# Mutating a helical minibinder against a Parcubacteria phosphoribosyltransferase domain

The target was a phosphoribosyltransferase domain-containing protein from the Parcubacteria group, possibly one domain of it: MRKRYTYAQFDTDVKKLARALRPRTDRFDAIYGVPRGGLVLAVCLSHSLGKPILLDPRRITKRTLVADDIADSGATLKALLKRQKVFLVVTLYRTTHSRMRPDFSCRTKKKNDWVVFPWETDASSAYDGTLKMRRPRAARISRFP

The starting design was a 63-residue minibinder: SKHRVIIFIDIFMEFEGNPEKLEKVLEFIKKELDETENKIVKPVLRAFMAVVEERIEELKAKQ

Structure prediction before any mutation:
């Protein structure tokens, strides 16, 4: 089942996450967002909480907040957590019955539900195709560890 | 309205280490903020603007 997620819902969820995290701001120094959707969330949390963005996953520590859009059986988030301690993992969604359990999630979804984020549907096809296929000359940090 | 958020993510990741290119990204975000009629996306764009500004300041402090 396709479920459309809106920017209005995102605004609500960012505020909810920020409210939950605000009493803990002495416990983390930076926010890492799992690209690409997790980085959208991380940018907004960074602005709300006054914490810098960390782009290099090799610099993640136990004082790093990790943000992602959906916690399910995603290999990237699981691999990161297996190798590195983090402060907390926060997400917009988690999948019910998933073994991957973030510390905070705003919403739950069933395994067969497909969440469509607004940033996935608003990308220009020409820009996405051109930019995604071009190699960045300076910054190649979103693909690690 | 045009939805630029993922484009800003890609450009930010590509240029994150280069303050001159990040200045151009900042100009692009400011123009989108002025032109967009989508008031729901504006807080996201403002958050991006703040994060890019902070990164530029950080990079210039190390020069």
């Amino acid at each position: 089942m396709r479920k459309r997620y809106t920017y209005a819902q995102f605004d609500t969820d960012v505020k909810k996450l920020a409210r939950a995290l605000r009493p803990r701001t002495d416990r983390f120094d930076a926010i890492y967002g799992v690209p690409r959707g997790g980085l959208v969330l991380a940018v907004c949390l960074s602005h709300s909480l006054g914490k810098p963005i960390l782009l290099d996953p090799r610099r993640i520590t136990k004082r790093t907040l990790v943000a992602d859009d959906i916690a399910d059986s995603g290999a990237t988030l699981k691999a990161l957590l297996k190798r590195q301690k983090v402060f907390l993992v926060v997400t917009l969604y988690r999948t019910t019955h998933s073994r991957m359990r973030p510390d905070f999630s705003c919403r739950t979804k069933k395994k067969n539900d497909w969440v469509v984020f607004p940033w996935e549907t608003d990308a220009s096809s020409a820009y996405d195709g051109t930019l995604k296929m071009r190699r960045p000359r300076a910054a190649r940090i979103s693909r690690f560890p | 309205s045009k939805h630029r958020v993922i484009i800003f993510i890609d450009i930010f990741m590509e240029f994150e280490g280069n303050p001159e290119k990040l200045e151009k990204v900042l100009e692009f975000i400011k123009k989108e903020l002025d032109e967009t009629e989508n008031k729901i996306v504006k807080p996201v764009l403002r958050a991006f603007m703040a994060v890019v500004e902070e990164r530029i300041e950080e990079l210039k402090a190390k020069q």

The site combined helical target residues, including Y7, F10, R36, L39, V40, V43, C44 and H47, with loop residues such as I53, L55, W119 and Y127. The binder met this largely nonpolar surface with its first and third helices, and its D10 formed a salt bridge with target R36.

All structures and effects described here were computed, and none was measured in an experiment. Each step mutated the working design, the best binder up to that point, and was compared with it.

## Step 1: E16L

E16L was predicted to be very harmful. Binder E16, in the loop after helix 1, had rested against target L55. Leucine might seem a natural partner there, but the mutant could not be placed on the target with confidence. This loop position may need a polar side chain, though there were no reliable contacts to test that idea.

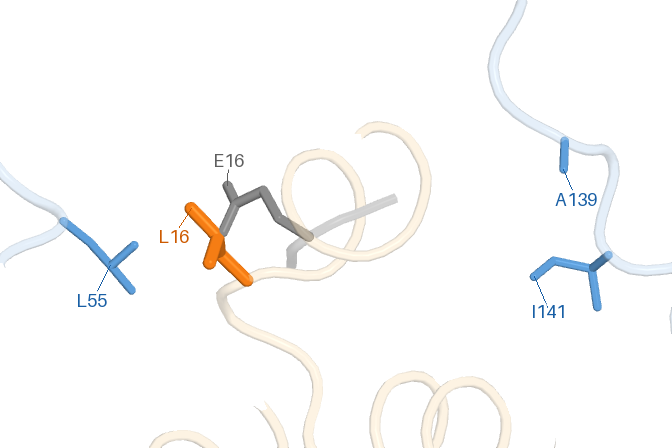
E16L near target L55, A139 and I141, with the old side chain in gray, the new one in orange and target residues in blue. Throughout, dashed lines are the polar contacts of just the one model drawn; only those that persist from model to model count as bonds in the text.

## Step 2: I6M

With I6M, predicted affinity increased. Like the isoleucine before it, this helix 1 methionine lay against target R36 and W119. The binder shifted, and its D10 lost some packing against R36. A longer, unbranched side chain may fit more easily between an indole ring and the aliphatic stem of an arginine. M6 was carried forward.

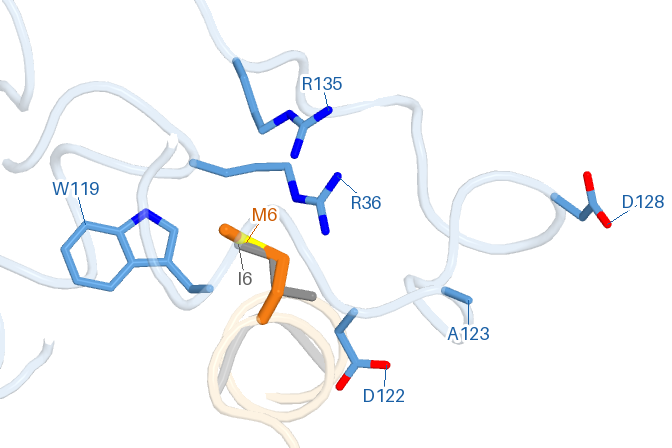
I6M shown with target R36, W119 and nearby loop residues.

## Step 3: I40V

I40V ranked higher and was kept. The helix 3 residue lost one carbon but still touched target Y7 and A8. As the pose adjusted, binder H3 reached target W119, while binder V51 left target I53. The smaller side chain may have let the binder settle better, although its own partners were unchanged.

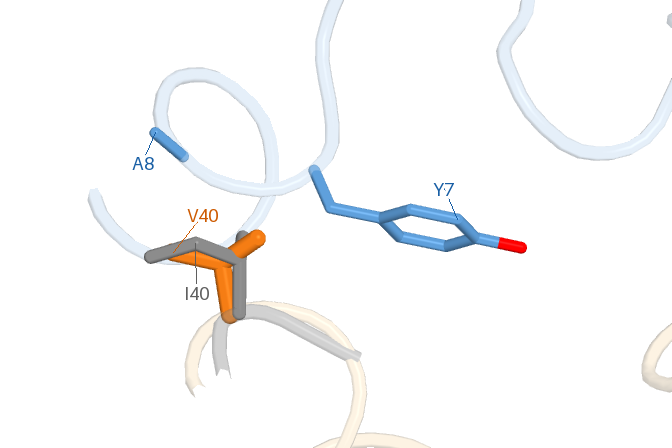
I40V beside target Y7 and A8, with the old binder superimposed on the new pose.

## Step 4: V40I and A47M

Together, V40I and A47M came out far behind in the prediction. No dependable pose remained. Because V40I merely restored the step 2 sequence, the loss of the pose pointed to A47M. Binder A47 had nestled against target V43, C44 and H47, where there was probably too little room for methionine.

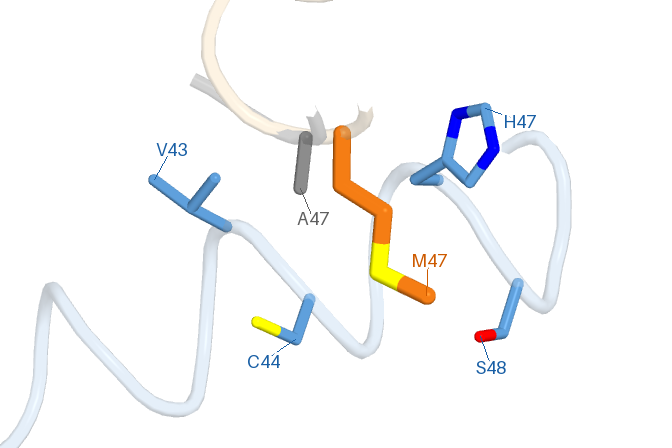
A47M with target V43, C44, H47 and S48.

## Step 5: V44I

V44I ranked lower. On helix 3, isoleucine touched the same target residues as valine: Y7, F10 and C44. The binder moved, however, gaining contacts with target D122, Y127 and L131, while its H3 and V5 left target W119 and H3 lost a hydrogen bond to the target P118 backbone. In this background, accommodating the extra carbon may have cost helix 1 its seating.

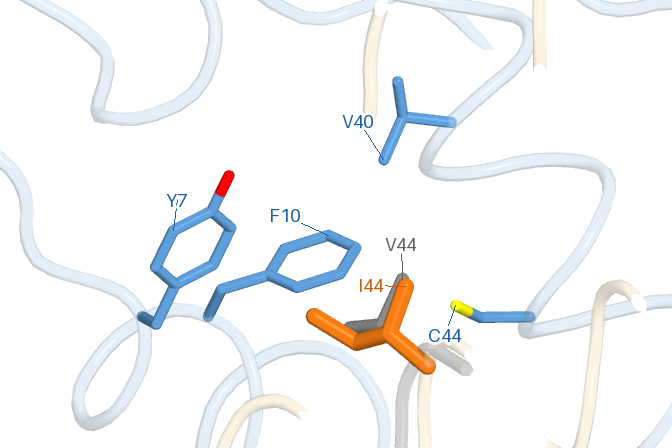
V44I among target Y7, F10, V40 and C44.

## Step 6: M6Q

Predicted affinity decreased sharply with M6Q. Glutamine still reached target R36 and W119, and the shifted pose even returned binder V51 to target I53. The likely difference was chemical. Glutamine is about as long as methionine, but its amide is costly to shield from water, and this spot seemed to prefer a nonpolar group.

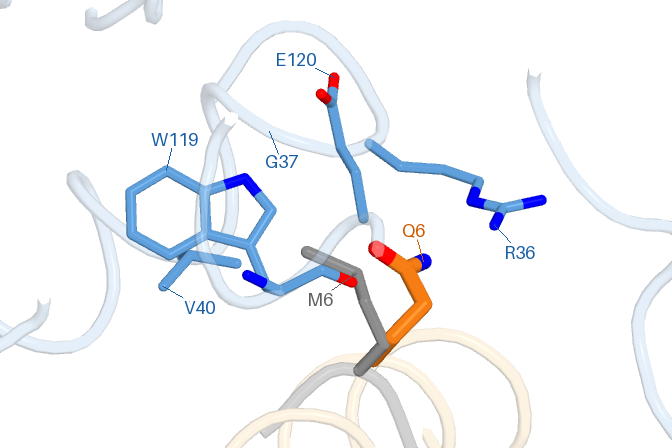
M6Q with target R36, W119 and their neighbors.

## Step 7: V5I and P43K

The combination of V5I and P43K was predicted to be helpful, and both entered the working design. On helix 1, isoleucine kept the valine's contacts with target V40 and W119. On helix 3, proline had only grazed target D11, whereas lysine formed a salt bridge with it, despite the like charge of target K15 nearby.

The pose shifted, adding contacts that included binder V40 with target D11 and binder E14 with target M133. Binder H3 lost its hold on target P118 and W119, and binder V44 left target Y7. The salt bridge was an attractive explanation for the gain, but neither mutation was tested alone.

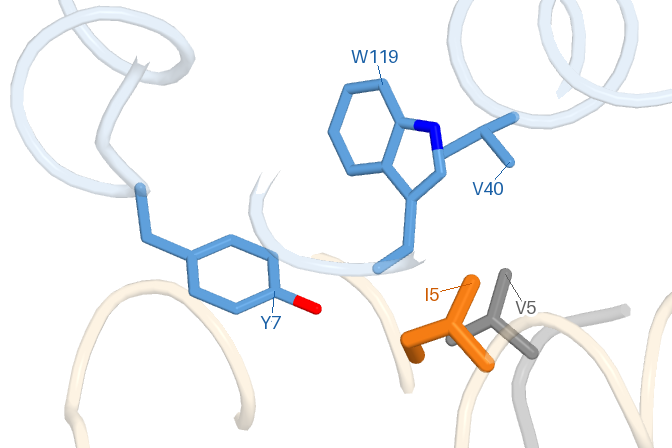
V5I beside target Y7, V40 and W119.

## Step 8: A47G

A47G came out behind in the prediction. Alanine had fitted against target V43, C44 and H47, while glycine only brushed V43 and H47. Removing the methyl group probably left a gap, and glycine also tends to destabilize a helix. Taken with step 4, this suggested a space suited to alanine.

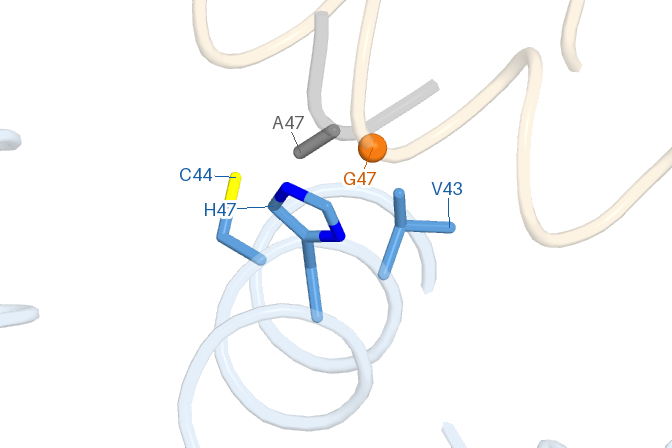
A47G facing target V43, C44 and H47.

## Step 9: V44A

V44A ranked much lower. Valine had packed against target F10 and C44, but alanine kept only a faint contact with C44. In the altered pose, binder I5 traded target W119 for Y7, and binder A47 left target V43. Position 44 apparently needed enough nonpolar bulk to fill its patch and support the neighboring contacts.

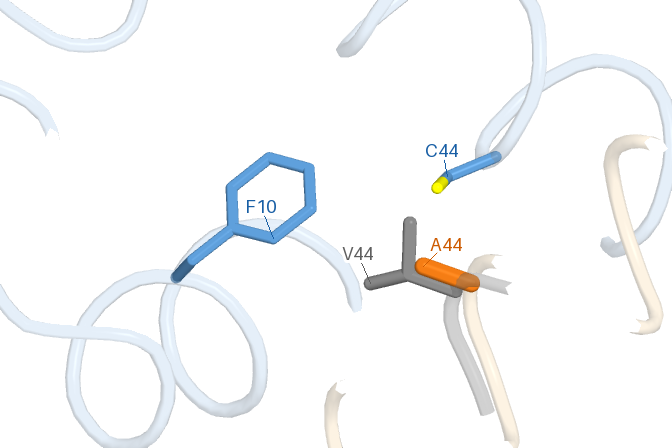
V44A with target F10 and C44.

## Step 10: R55Q

R55Q was predicted to be harmless but brought no gain, so the working design stayed as it was. The arginine, late in helix 3, had no consistent partner, and glutamine only skimmed target I53 and L55. Such a peripheral position probably had little to lose.

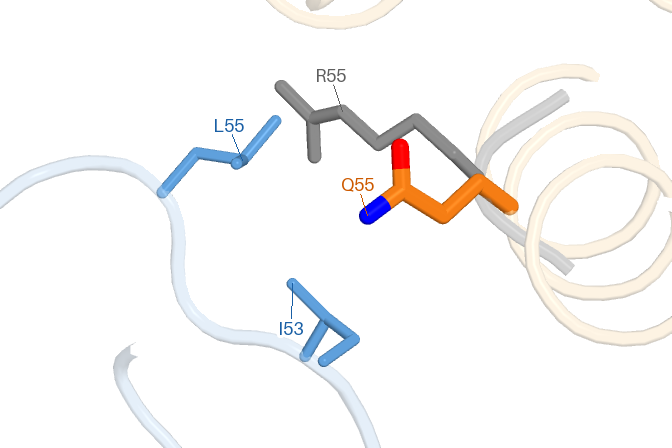
R55Q near target I53 and L55.

## Step 11: H3K

H3K left predicted affinity essentially unchanged and was not kept. Near the start of helix 1, histidine had lightly touched target D122 and A123. Lysine found no lasting contact, so placing a positive charge near the aspartate was not enough to make a salt bridge.

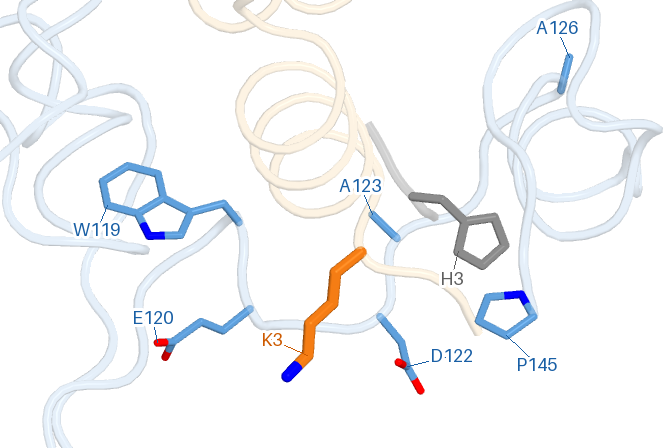
H3K near the target loop carrying W119, E120, D122 and A123.

## Step 12: K2H, E16K, V44I and F48I

The set of K2H, E16K, V44I and F48I came out ahead in the prediction, and all four were carried forward. Binder K2 had grazed target A123 and S124, whereas H2 leaned on target Y7. K16 kept the loop's contact with target L55 and, unlike leucine, remained charged. I44 added target Y7 to the valine's partners, F10 and C44. I48 made less contact with target V43 than phenylalanine had.

With the shift in pose, binder I5 also reached target Y7 and binder R55 reached target L55, while contacts with target P35 and M133 were lost. More packing around Y7 may have helped, but no single mutation could be credited. V44I had ranked lower in step 5, so either its effect depended on the background or the other mutations outweighed it.

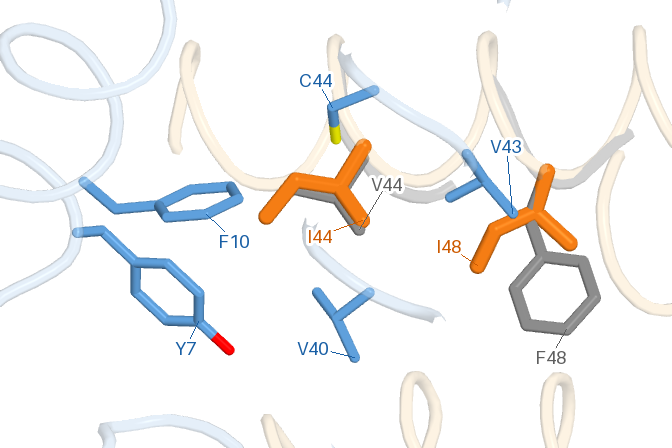
V44I and F48I with target Y7, F10, V40, V43 and C44.

## Step 13: F28K and R55Q

F28K with R55Q ranked about level, and neither was adopted. Position 28, on helix 2, had no regular target contact as either residue. Glutamine at 55 loosened the contact with target L55, and binder H2 and H3 lost their packing on target Y7 and D122. These edge contacts seemed to matter little.

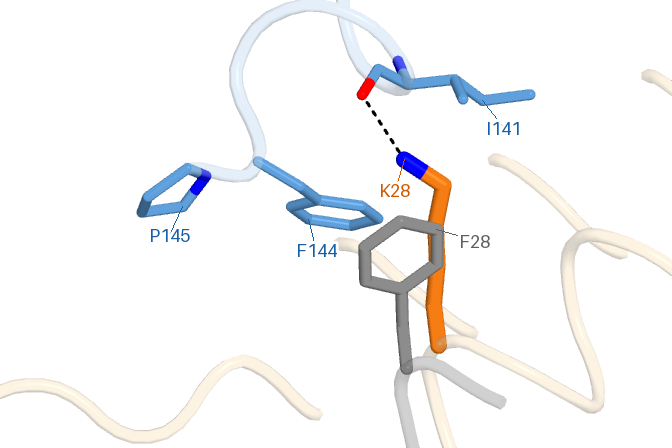
F28K near target I141, F144 and P145.

## Step 14: M13I

Predicted affinity hardly moved with M13I, and methionine was retained. Both side chains packed from helix 1 against target L39, suggesting that either nonpolar shape would serve. Binder H2 again left target Y7 without evident cost.

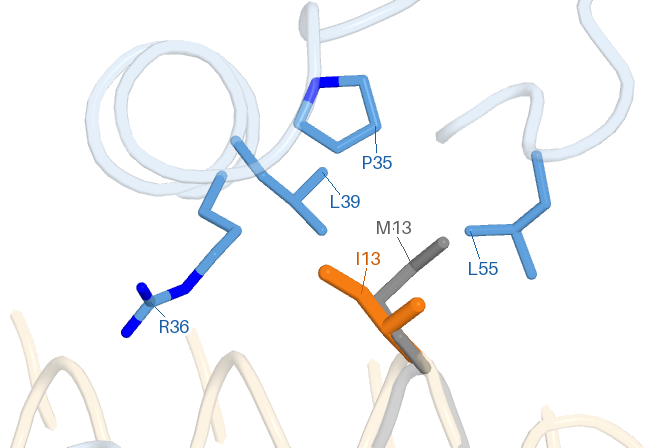
M13I with target P35, R36, L39 and L55.

## Step 15: A47G and A50S

Pairing A47G with A50S was predicted to be harmful. Glycine again gave up target C44 and made only slight contact with target V43 and H47. Serine at 50 brushed that histidine much as alanine had. The binder shifted, losing contacts with target D122 and L55. Given step 8, glycine was the likelier cause, though the serine's share was unknown.

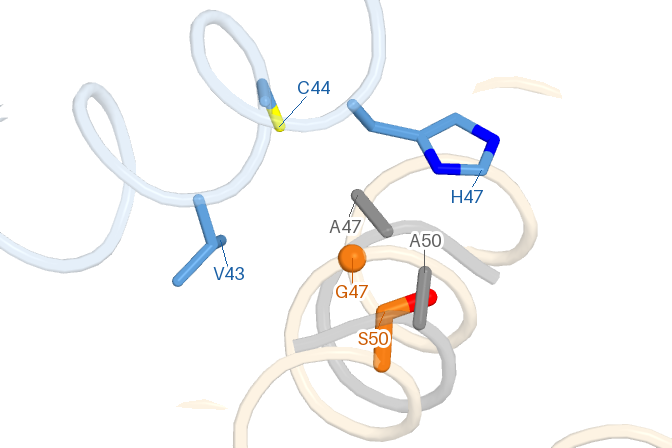
A47G and A50S opposite target V43, C44 and H47.

## Step 16: N38H

N38H came out even in the prediction and was set aside. In the loop before helix 3, histidine packed against target Y7, which asparagine had scarcely reached. Several binder residues already covered that ring, so another may have added little.

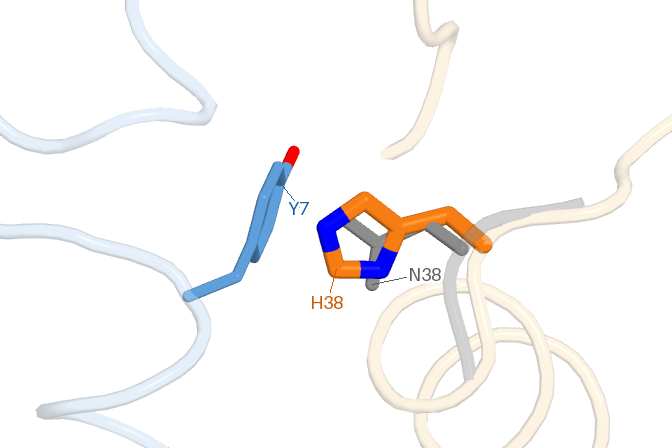
N38H beside target Y7.

## Step 17: N38H and E57K

Combining N38H with E57K made no real difference to the ranking, and the working design was unchanged. Binder H38 again met target Y7, while binder H3 replaced H2 against the same ring. Position 57 on helix 3 had no stable target contact with either charge, which probably explained why the reversal was tolerated.

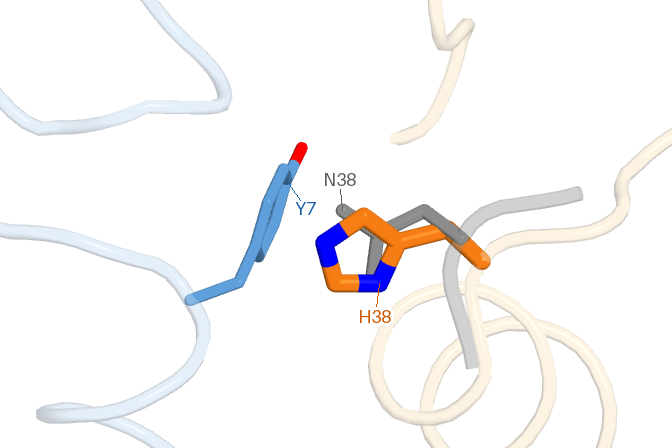
N38H and target Y7 in the double mutant.

## Step 18: I9R, F12Y, K43Y and E54K

With I9R, F12Y, K43Y and E54K, predicted affinity decreased greatly. The binder adopted a different pose. I9 had packed against target L39, whereas arginine only glanced off target Y32, P35, L55 and P57. Y12 kept the phenylalanine's contact with target L55. Y43 lay against target H47, with the salt bridge to target D11 gone, and K54 lost the glutamate's slight contact with target P52. Putting a charge on a nonpolar patch and removing the salt bridge were both plausible causes, but their effects could not be separated.

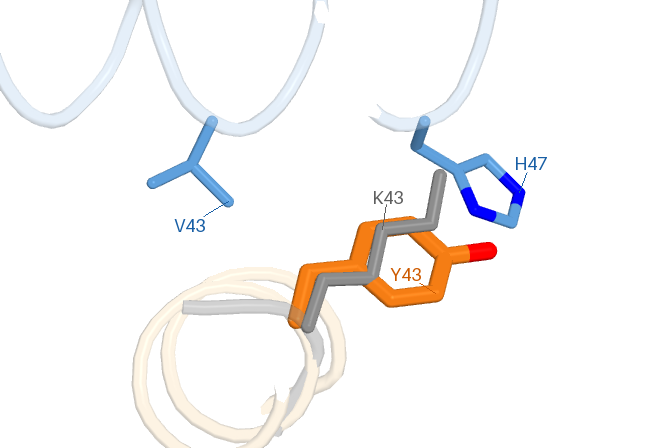
K43Y near target V43 and H47, with the old binder superimposed on the new pose.

## The final design

The best design overall came from step 12: SHHRIMIFIDIFMEFKGNPEKLEKVLEFIKKELDETENKVVKKILRAIMAVVEERIEELKAKQ

It carried K2H, V5I, I6M, E16K, I40V, P43K, V44I and F48I. It ranked far higher than the starting design, and its interface was predicted with confidence.

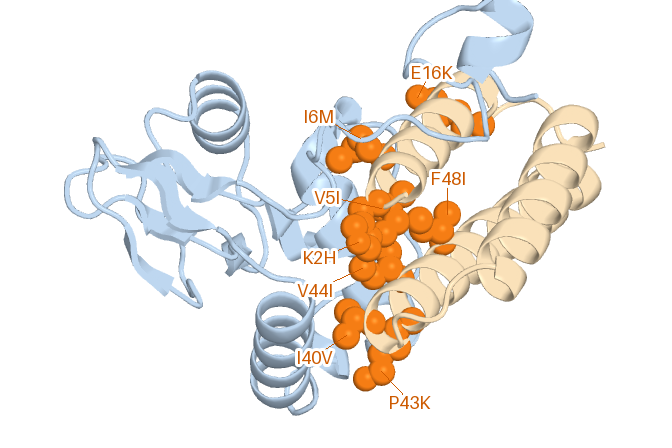
The whole final complex, with the target in pale blue, the binder in pale orange and side chains that differ from the start as orange spheres.

## What this target wants from a binder

The predictions favored nonpolar packing from two helices. On helix 1, methionine did best at position 6, against target R36 and W119. Binder I5 covered target Y7, V40 and W119, while I9 and either methionine or isoleucine at 13 covered target L39.

On helix 3, size mattered. The predictions favored valine at 40 beside target Y7, and alanine at 47 against target V43, C44 and H47. Position 44 needed a branched nonpolar side chain for target F10 and C44, with the choice of valine or isoleucine possibly depending on the rest of the binder. Two salt bridges accompanied this packing, binder D10 to target R36 and binder K43 to target D11, though neither was tested in isolation.

The predictions disfavored glutamine at 6, leucine at 16, alanine at 44, and both glycine and methionine at 47. Arginine at 9 and tyrosine at 43 remained suspect, having appeared only in a group. The mutations tried at peripheral binder positions 3, 28, 38, 55 and 57 had little predicted effect.